Target, a MORN repeat protein from a Rhodospirillaceae bacterium: MRNKIFAAFIMLVALSNTVYSESLSGKQVVMRDGITYSKLTNEPYDGAVINFFPNGQLDYKGSFKNGRKEGIWVGYYLDGQLRFKGRYKNGKRHGRWETKTKFGQKKRWQSGLFKNDIRVSD

Starting design, an 89-residue minibinder: MEKTVKATVVDPDGEYTDPTATVKYDADDASVKITIDGKTYEKDNVDFKRDPFANDLEIEAKLDENTSVIVDVDLDGEYPPELFIHEKQ

Predicted complex (target, then binder):
Amino acid sequence: MRNKIFAAFIMLVALSNTVYSESLSGKQVVMRDGITYSKLTNEPYDGAVINFFPNGQLDYKGSFKNGRKEGIWVGYYLDGQLRFKGRYKNGKRHGRWETKTKFGQKKRWQSGLFKNDIRVSD
Amino acid sequence: MEKTVKATVVDPDGEYTDPTATVKYDADDASVKITIDGKTYEKDNVDFKRDPFANDLEIEAKLDENTSVIVDVDLDGEYPPELFIHEKQ
């Protein structure tokens, strides 16, 4: 289906100015037993994911490595306010995380410094 | 299926308060019953959202004309639920 591939190419924004990669929408991946697979290949997904709300606002984006979340992930509410931002390492939260309600209130237990999904400090 | 949790209340300024809220909810019925400071609110057709990134359940209910709440329930059971109060300005 060319439209899916074309849309993925349009949405590619490389952090490196010399490298472009495909990204999939959230509808083009599926998680089974903690591993995210590409519906296009049926393999553990390596690459970016980007999803939009029906109104065109950014829902979330991030990356997978061997089907596990990796690198910076960010998500937003329908009105464009930040929902979450943080880093994953091998599918687990690692580093500084910020998570908020749609009213901008900090969700304490999903915010702060994480190591292997464990909240170690504010 | 109906569940009951006790949630730590977070006021509009982001400060934790002493009274916990009792939250009884049923995602299948889209209903919630919230007791805060001895006052009980029963709402149906409430918004339930499951967040696969944090594995939590968010329940949004408008309590009255000026007050809404979001209840955040950790589906792993690791952290206590929070009830966030938002007041219309």
């Amino acid at each position: 289906m060319r439209n899916k591939i074309f849309a993925a190419f349009i949405m590619l924004v490389a952090l490196s100015n010399t490298v472009y990669s495909e990204s999939l929408s959230g509808k083009q991946v599926v998680m089974r037993d903690g591993i995210t697979y590409s519906k296009l290949t049926n393999e553990p997904y390596d690459g970016a994911v980007i999803n939009f709300f029906p109104n065109g606002q950014l829902d979330y984006k991030g990356s997978f490595k061997n089907g596990r979340k990796e690198g910076i992930w960010v998500g937003y509410y329908l009105d464009g306010q930040l929902r979450f931002k943080g880093r994953y390492k091998n599918g687990k939260r690692h580093g500084r995380w910020e998570t908020k309600t749609k009213f901008g209130q900090k969700k304490r237990w999903q915010s702060g410094l994480f190591k292997n999904d464990i909240r170690v400090s504010d | 299926m109906e569940k009951t949790v006790k949630a730590t209340v977070v006021d509009p300024d982001g400060e934790y308060t002493d009274p916990t809220a009792t939250v009884k909810y049923d995602a299948d019925d889209a209903s919630v019953k919230i007791t805060i400071d001895g006052k009980t609110y029963e709402k149906d057709n409430v918004d339930f959202k499951r967040d696969p990134f944090a594995n939590d359940l968010e329940i949004e209910a408008k309590l009255d004309e000026n007050t809404s709440v979001i209840v955040d329930v950790d589906l792993d059971g690791e952290y206590p639920p929070e009830l966030f109060i938002h007041e219309k300005q």

The site combines an aromatic patch (target Y60, W73 and F84) with a lysine-rich loop. Binder F53 rests on the patch, and binder D51 pairs with target R83. The binder's acidic D56, E58 and D72 meet target K107, while its E60 meets target K102. Binder strands 7 and 8 and the loop between them cover much of the target from T101 to W109. All structures and effects on binding here are computed rather than measured, and may be mistaken.

Step 1 changes the binder's D to P at position 74 and E to K at position 87, and is expected to enhance affinity. Neither strand position holds a steady target contact before or after, so the benefit is probably indirect. Binder D56, D72 and Y79 gain hydrogen bonds to target Q110, while D72 gives up its salt bridge to target K107. This design becomes the incumbent, the best so far and the base for further edits.

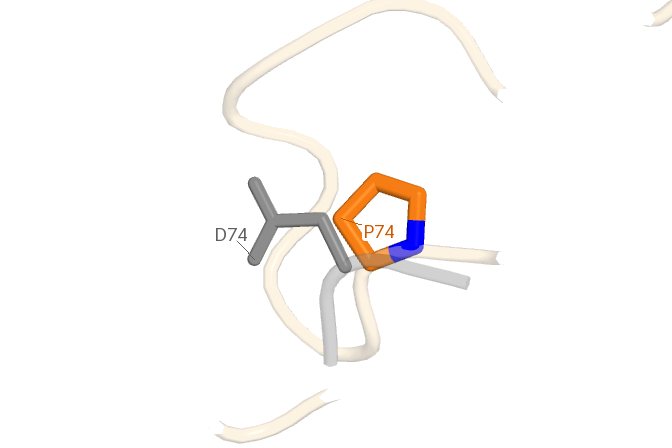
D to P at position 74, with the old side chain gray and the new one orange; target residues, blue in close-ups, are too distant to appear. Only one of the repeated predictions is pictured each time, with dashes for its possible hydrogen bonds; the discussion ignores those that don't recur across predictions.

Step 2, Y to W at position 16 and F to S at position 84, is expected to reduce affinity greatly. Binder loop position 16 loses target R108. On strand 8, phenylalanine lies against target T101, Q105 and K107, whereas serine only grazes the first two. Lost nonpolar contact is a likely cause, though either edit could be responsible.

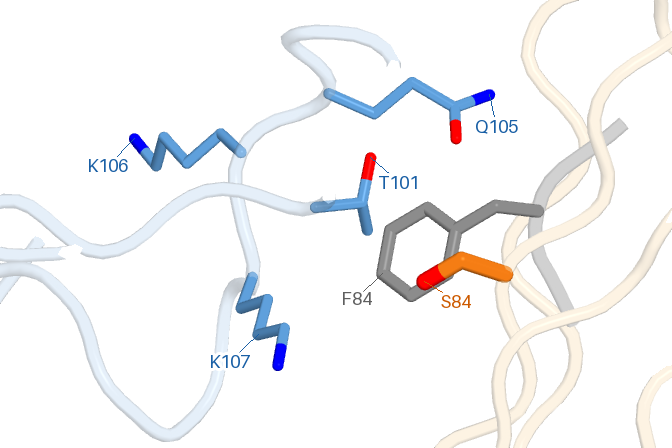
F to S at position 84, with target T101, Q105, K106 and K107.

Step 3 combines E to D at position 58, E to A at position 60, Y to L at position 79 and I to S at position 85. Affinity is expected to fall sharply, and the binder cannot be placed reliably. Shortening the acid that reaches target K107 and removing the one paired with target K102 may weaken the charge match, but the four effects are not separable.

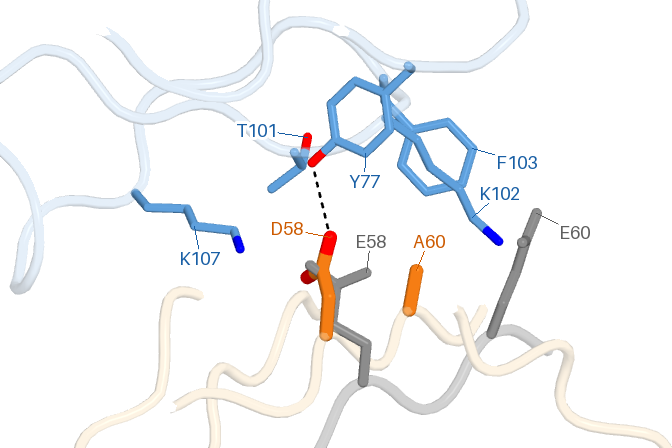
E to D at position 58 and E to A at position 60, with target Y77, T101, K102, F103 and K107.

In step 4, D to M at position 11, D to Q at position 51, F to S at position 53 and Y to E at position 79 leave expected affinity about the same. Binder Q51 holds target R83 by a hydrogen bond in place of a salt bridge, and binder E79 still meets target W109. Serine at 53 abandons the aromatic patch, and the contacts do not explain why this is tolerated. The incumbent stays.

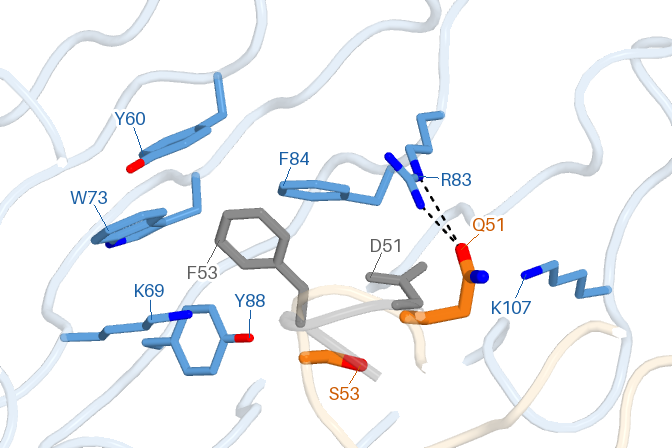
F to S at position 53 and D to Q at position 51, with target Y60, W73, R83, F84 and Y88.

Step 5 makes T to P at position 8, D to K at position 29, Y to Q at position 79 and F to L at position 84, with little change in expected affinity. The first two positions have no steady target contact. Binder Q79 keeps target W109, and binder L84 keeps target T101 and Q105, suggesting that a smaller hydrophobic side chain can serve at 84. The edits are not kept.

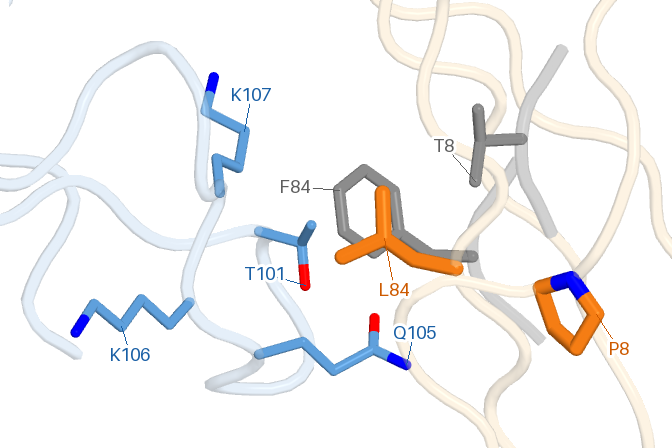
F to L at position 84 and T to P at position 8, with target T101, Q105, K106 and K107.

Step 6, F to D at position 53 and F to Q at position 84, is expected to reduce affinity severely. No dependable complex emerges. The incumbent's two rings cover the aromatic patch and the region around target T101, and making both polar plausibly removes too much hydrophobic contact at once.

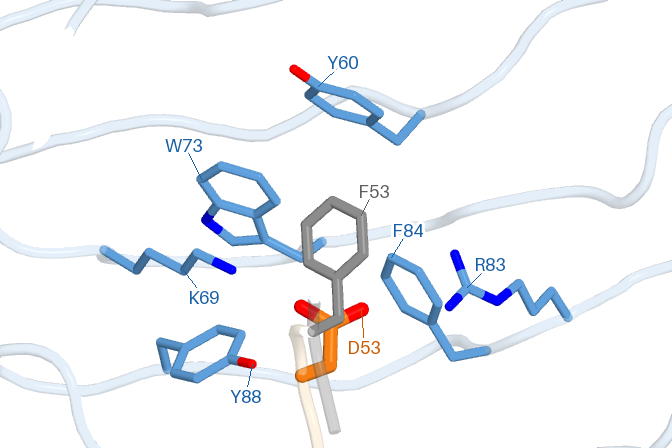
F to D at position 53, with target Y60, K69, W73, R83, F84 and Y88.

Step 7 introduces D to S at position 51, E to H at position 58, E to K at position 60 and Y to I at position 79. A large reduction in affinity is expected, and the binding geometry becomes uncertain. The acids that paired with target R83, K107 and K102 are gone, and the new lysine may repel K102.

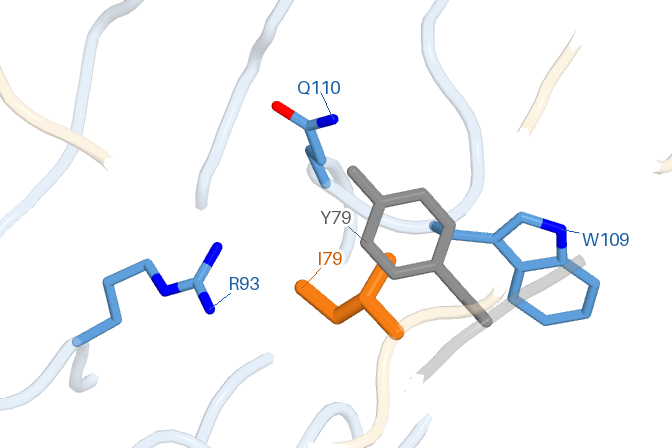
Y to I at position 79, with target R93, W109 and Q110.

Step 8, A to T at position 54 and Y to L at position 79, is expected to enhance affinity. Where alanine only brushed target Q110, threonine lies against target W97 and makes a backbone hydrogen bond to target R93. Its loop neighbour F53 gains a backbone bond to target Y88. Leucine keeps target W109 but loses Q110. Better seating of the loop around 54 is a plausible cause, although neither edit is tested alone. Both enter the incumbent.

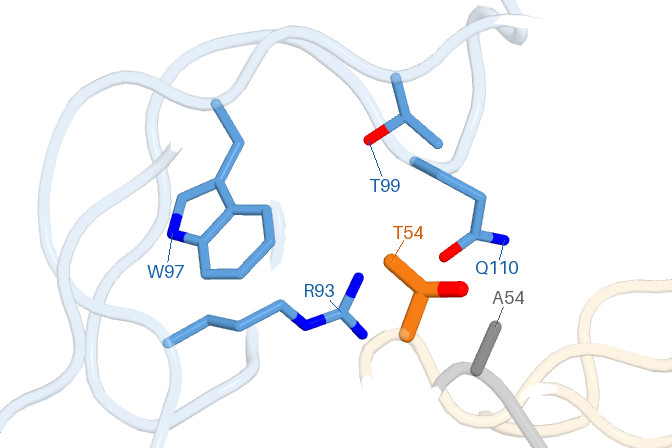
A to T at position 54, with target R93, W97, T99 and Q110.

In step 9, F to V at position 53, T to E at position 54, D to L at position 72 and F to D at position 84 are expected to reduce affinity greatly. The binder has no trustworthy placement, so the new contacts are unknown. Two interface rings, the threonine on target W97 and an acid that pairs with target K107 in the incumbent all go together.

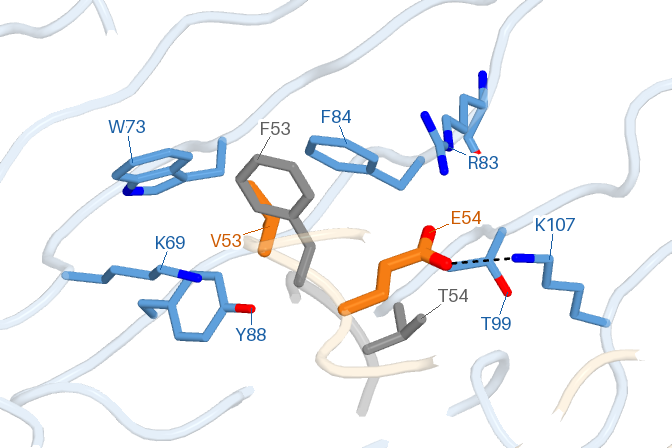
F to V at position 53 and T to E at position 54, with target K69, W73, R83, F84 and Y88.

Step 10 brings D to Y at position 51, E to D at position 58, D to I at position 72 and F to L at position 84, and is expected to reduce affinity. Binder D58 retains the salt bridge to target K107. Binder Y51 and I72 touch target R83 and K107 without matching their charge, and binder L84 reaches only target Q105. Lost charge pairing and thinner packing may both contribute.

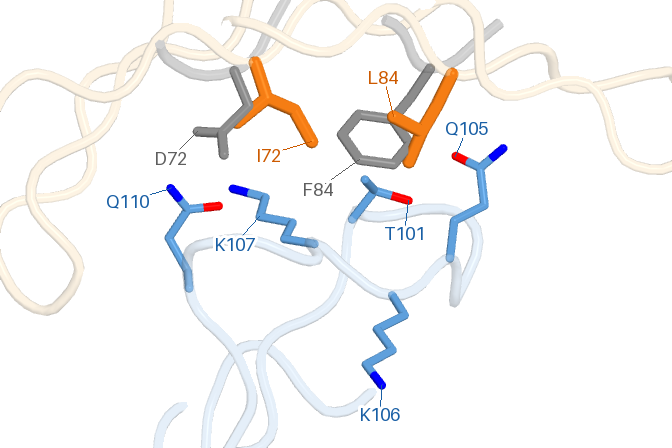
F to L at position 84 and D to I at position 72, with target T101, Q105, K106, K107 and Q110.

With D to W at position 51 and P to Y at position 74, step 11 is expected to reduce affinity markedly. Tryptophan trades the salt bridge for packing against target R83 and F84, and tyrosine reaches target Q110 as well as W109. The binder shifts, and its T54 leaves target W97, suggesting that the added bulk disturbs the fit.

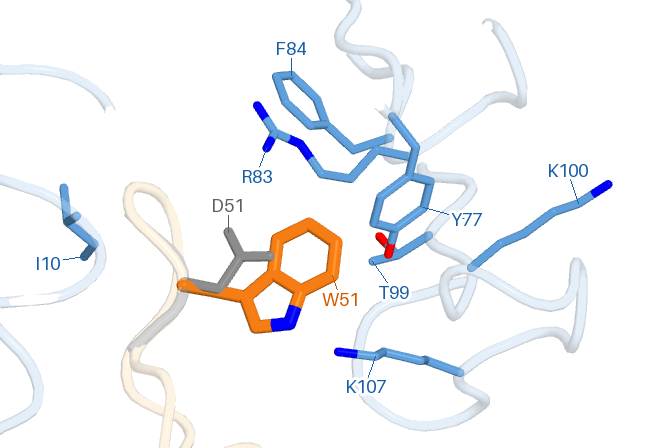
D to W at position 51, with the old binder laid onto the new pose near target Y77, R83, F84, T99 and K107.

Step 12 combines P to D at position 12, T to L at position 17, S to T at position 68 and P to N at position 81. Enhanced affinity is expected. On strand 7, threonine settles against target F103, which serine only skimmed, perhaps through its extra methyl group. Binder D12 lightly meets target Q105, and the other two make no steady contact. Credit cannot be assigned to one edit, and all four are carried forward.

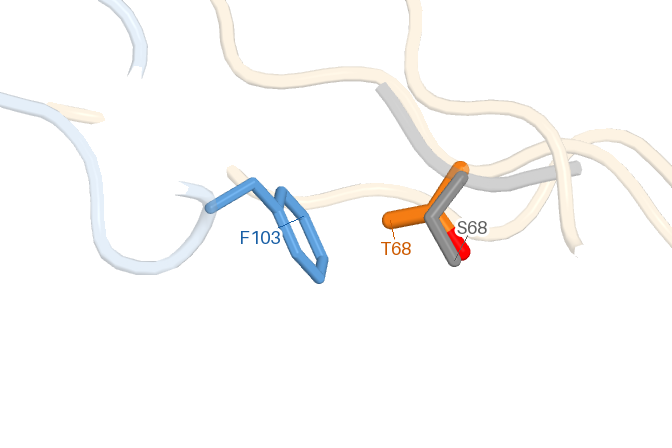
S to T at position 68, with target F103.

Step 13, P to M at position 80 and H to T at position 86, is expected to reduce affinity. The new residues keep their respective partners, target W109 and F103, so the local contacts do not explain the result. Farther away, binder T54 loses target W97.

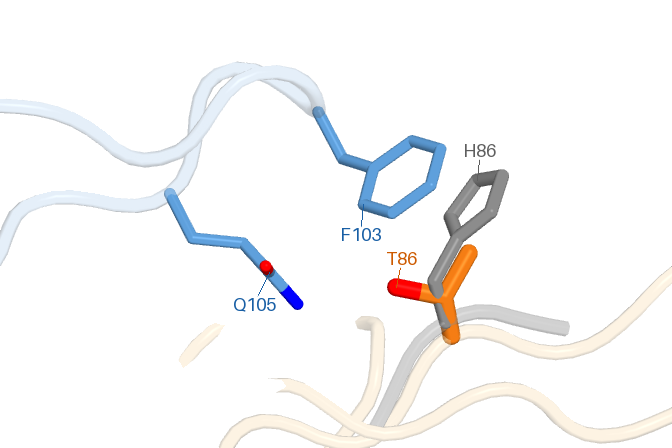
H to T at position 86, with target F103 and Q105.

In step 14, K to Q at position 62 and L to Q at position 79 leave expected affinity essentially unchanged. Position 62 stays clear of the target, while binder Q79 keeps target W109 and adds R119. This loop position appears to accept a neutral polar side chain, but the incumbent stands.

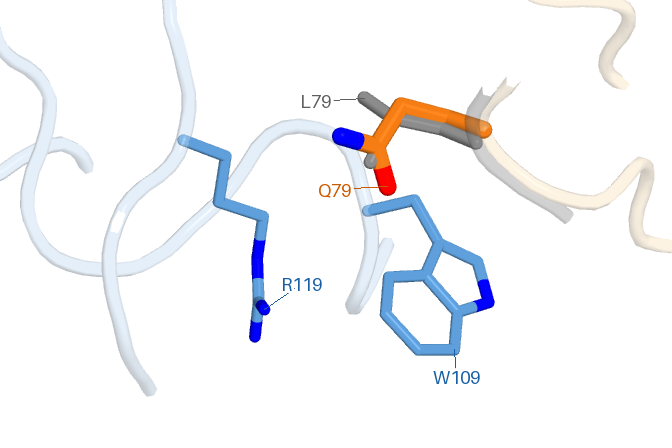
L to Q at position 79, with target W109 and R119.

Step 15 pairs D to Y at position 72 with F to S at position 84, and is expected to reduce affinity strongly. Tyrosine contacts target T101 and K107 but forms no salt bridge. Serine loses all of phenylalanine's contacts with target T101 and Q105 to K107. As in step 2, it seems too small to cover this stretch.

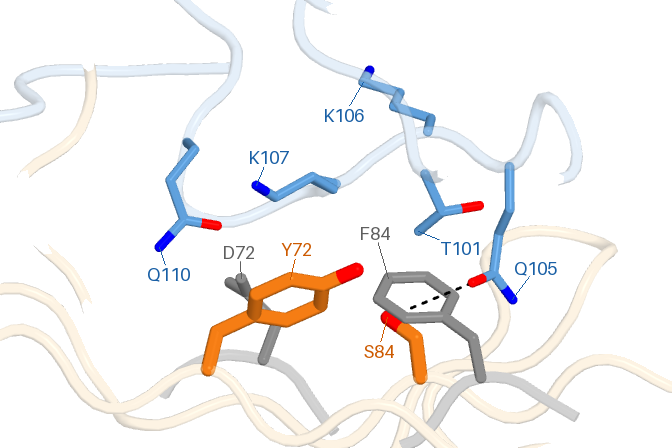
F to S at position 84 and D to Y at position 72, with target T101, Q105, K106, K107 and Q110.

After F to L at position 53 and I to R at position 85 in step 16, a steep drop in affinity is expected, with no reliable bound arrangement. Leucine may fit the aromatic patch poorly, yet serine was tolerated there in step 4. Arginine may instead unsettle strand 8, where position 85 makes a backbone hydrogen bond to target Q105.

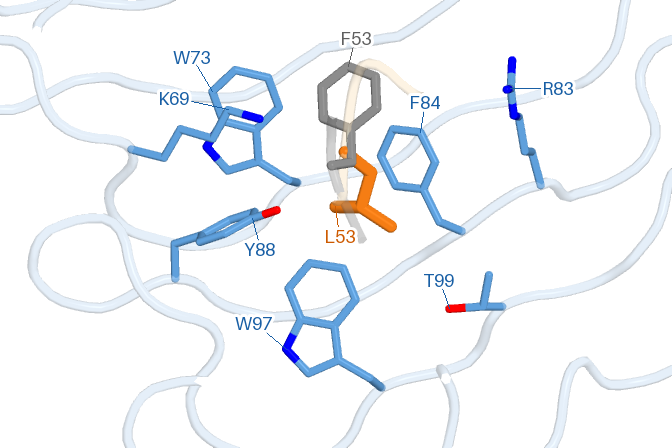
F to L at position 53, with target K69, W73, R83, F84 and Y88.

Step 17, T to S at position 54 and D to W at position 72, is expected to reduce affinity greatly. Serine loses target R93 and W97, and the backbone bond from binder F53 to target Y88 disappears. Tryptophan touches target K107, but that lysine loses its salt bridges to binder positions 72 and 56. Either disruption could account for the drop.

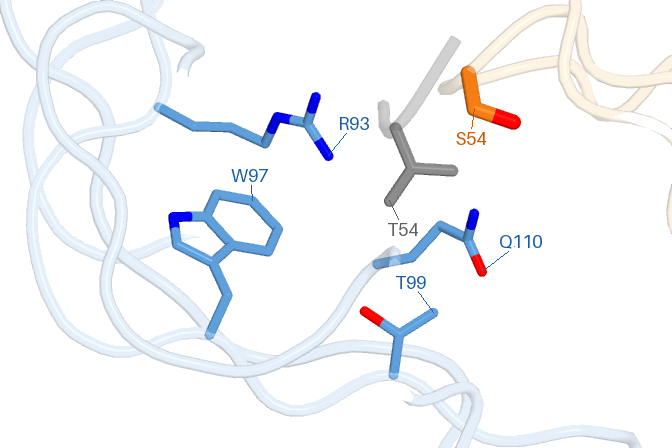
T to S at position 54, with target R93, W97, T99 and Q110.

Step 18 changes D to S at position 11 and L to D at position 79, and is expected to reduce affinity. Position 11 still grazes target Q105, and 79 still meets target W109. However, binder F53 and T54 lose their backbone bonds to target Y88 and R93. The effect may be indirect, since another acid at 79 was tolerated in step 4.

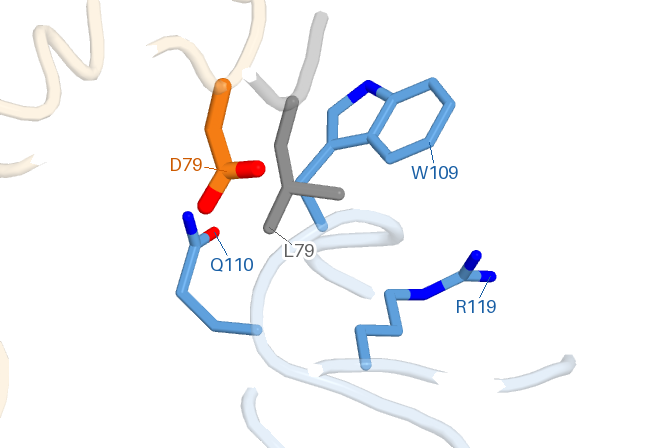
L to D at position 79, with target W109, Q110 and R119.

The best design overall comes from step 12 and also carries the edits of steps 1 and 8. Together they are expected to enhance affinity greatly over the start.

Final design: MEKTVKATVVDDDGEYLDPTATVKYDADDASVKITIDGKTYEKDNVDFKRDPFTNDLEIEAKLDENTTVIVDVPLDGELPNELFIHKKQ

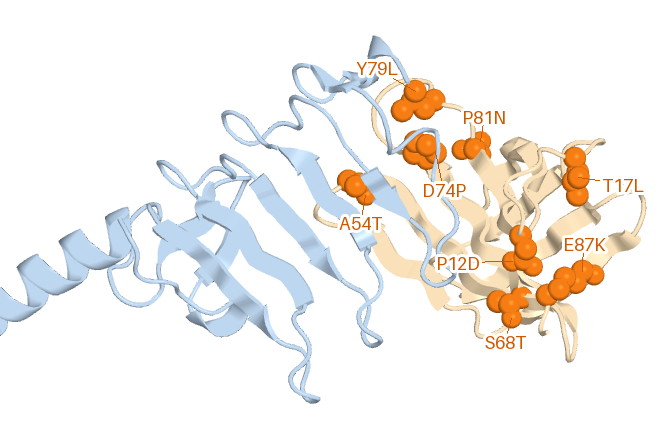
The final complex, with the target pale blue, the binder pale orange and side chains that differ from the start as orange spheres.

The predictions favor a binder that offers acids to this target's basic residues: D51 for target R83, E60 for target K102, and D56, E58 and D72 for target K107. They also favor a large hydrophobic side chain at binder position 84, next to the backbone bond from I85 to target Q105, with binder T68, I70 and H86 surrounding target F103. The preferred binder loop places F53 on the aromatic patch and T54 against target R93 and W97, although one design tolerates serine at 53. Binder L79, P80 and E82 cover target W109, and position 79 also accepts glutamine.

Because every step combines edits, the features to avoid are inferred. Lower predicted affinity accompanies aromatic residues at binder position 51, hydrophobic or aromatic residues at 72, polar or charged residues at 84 or 85, and loss of the acid at 60.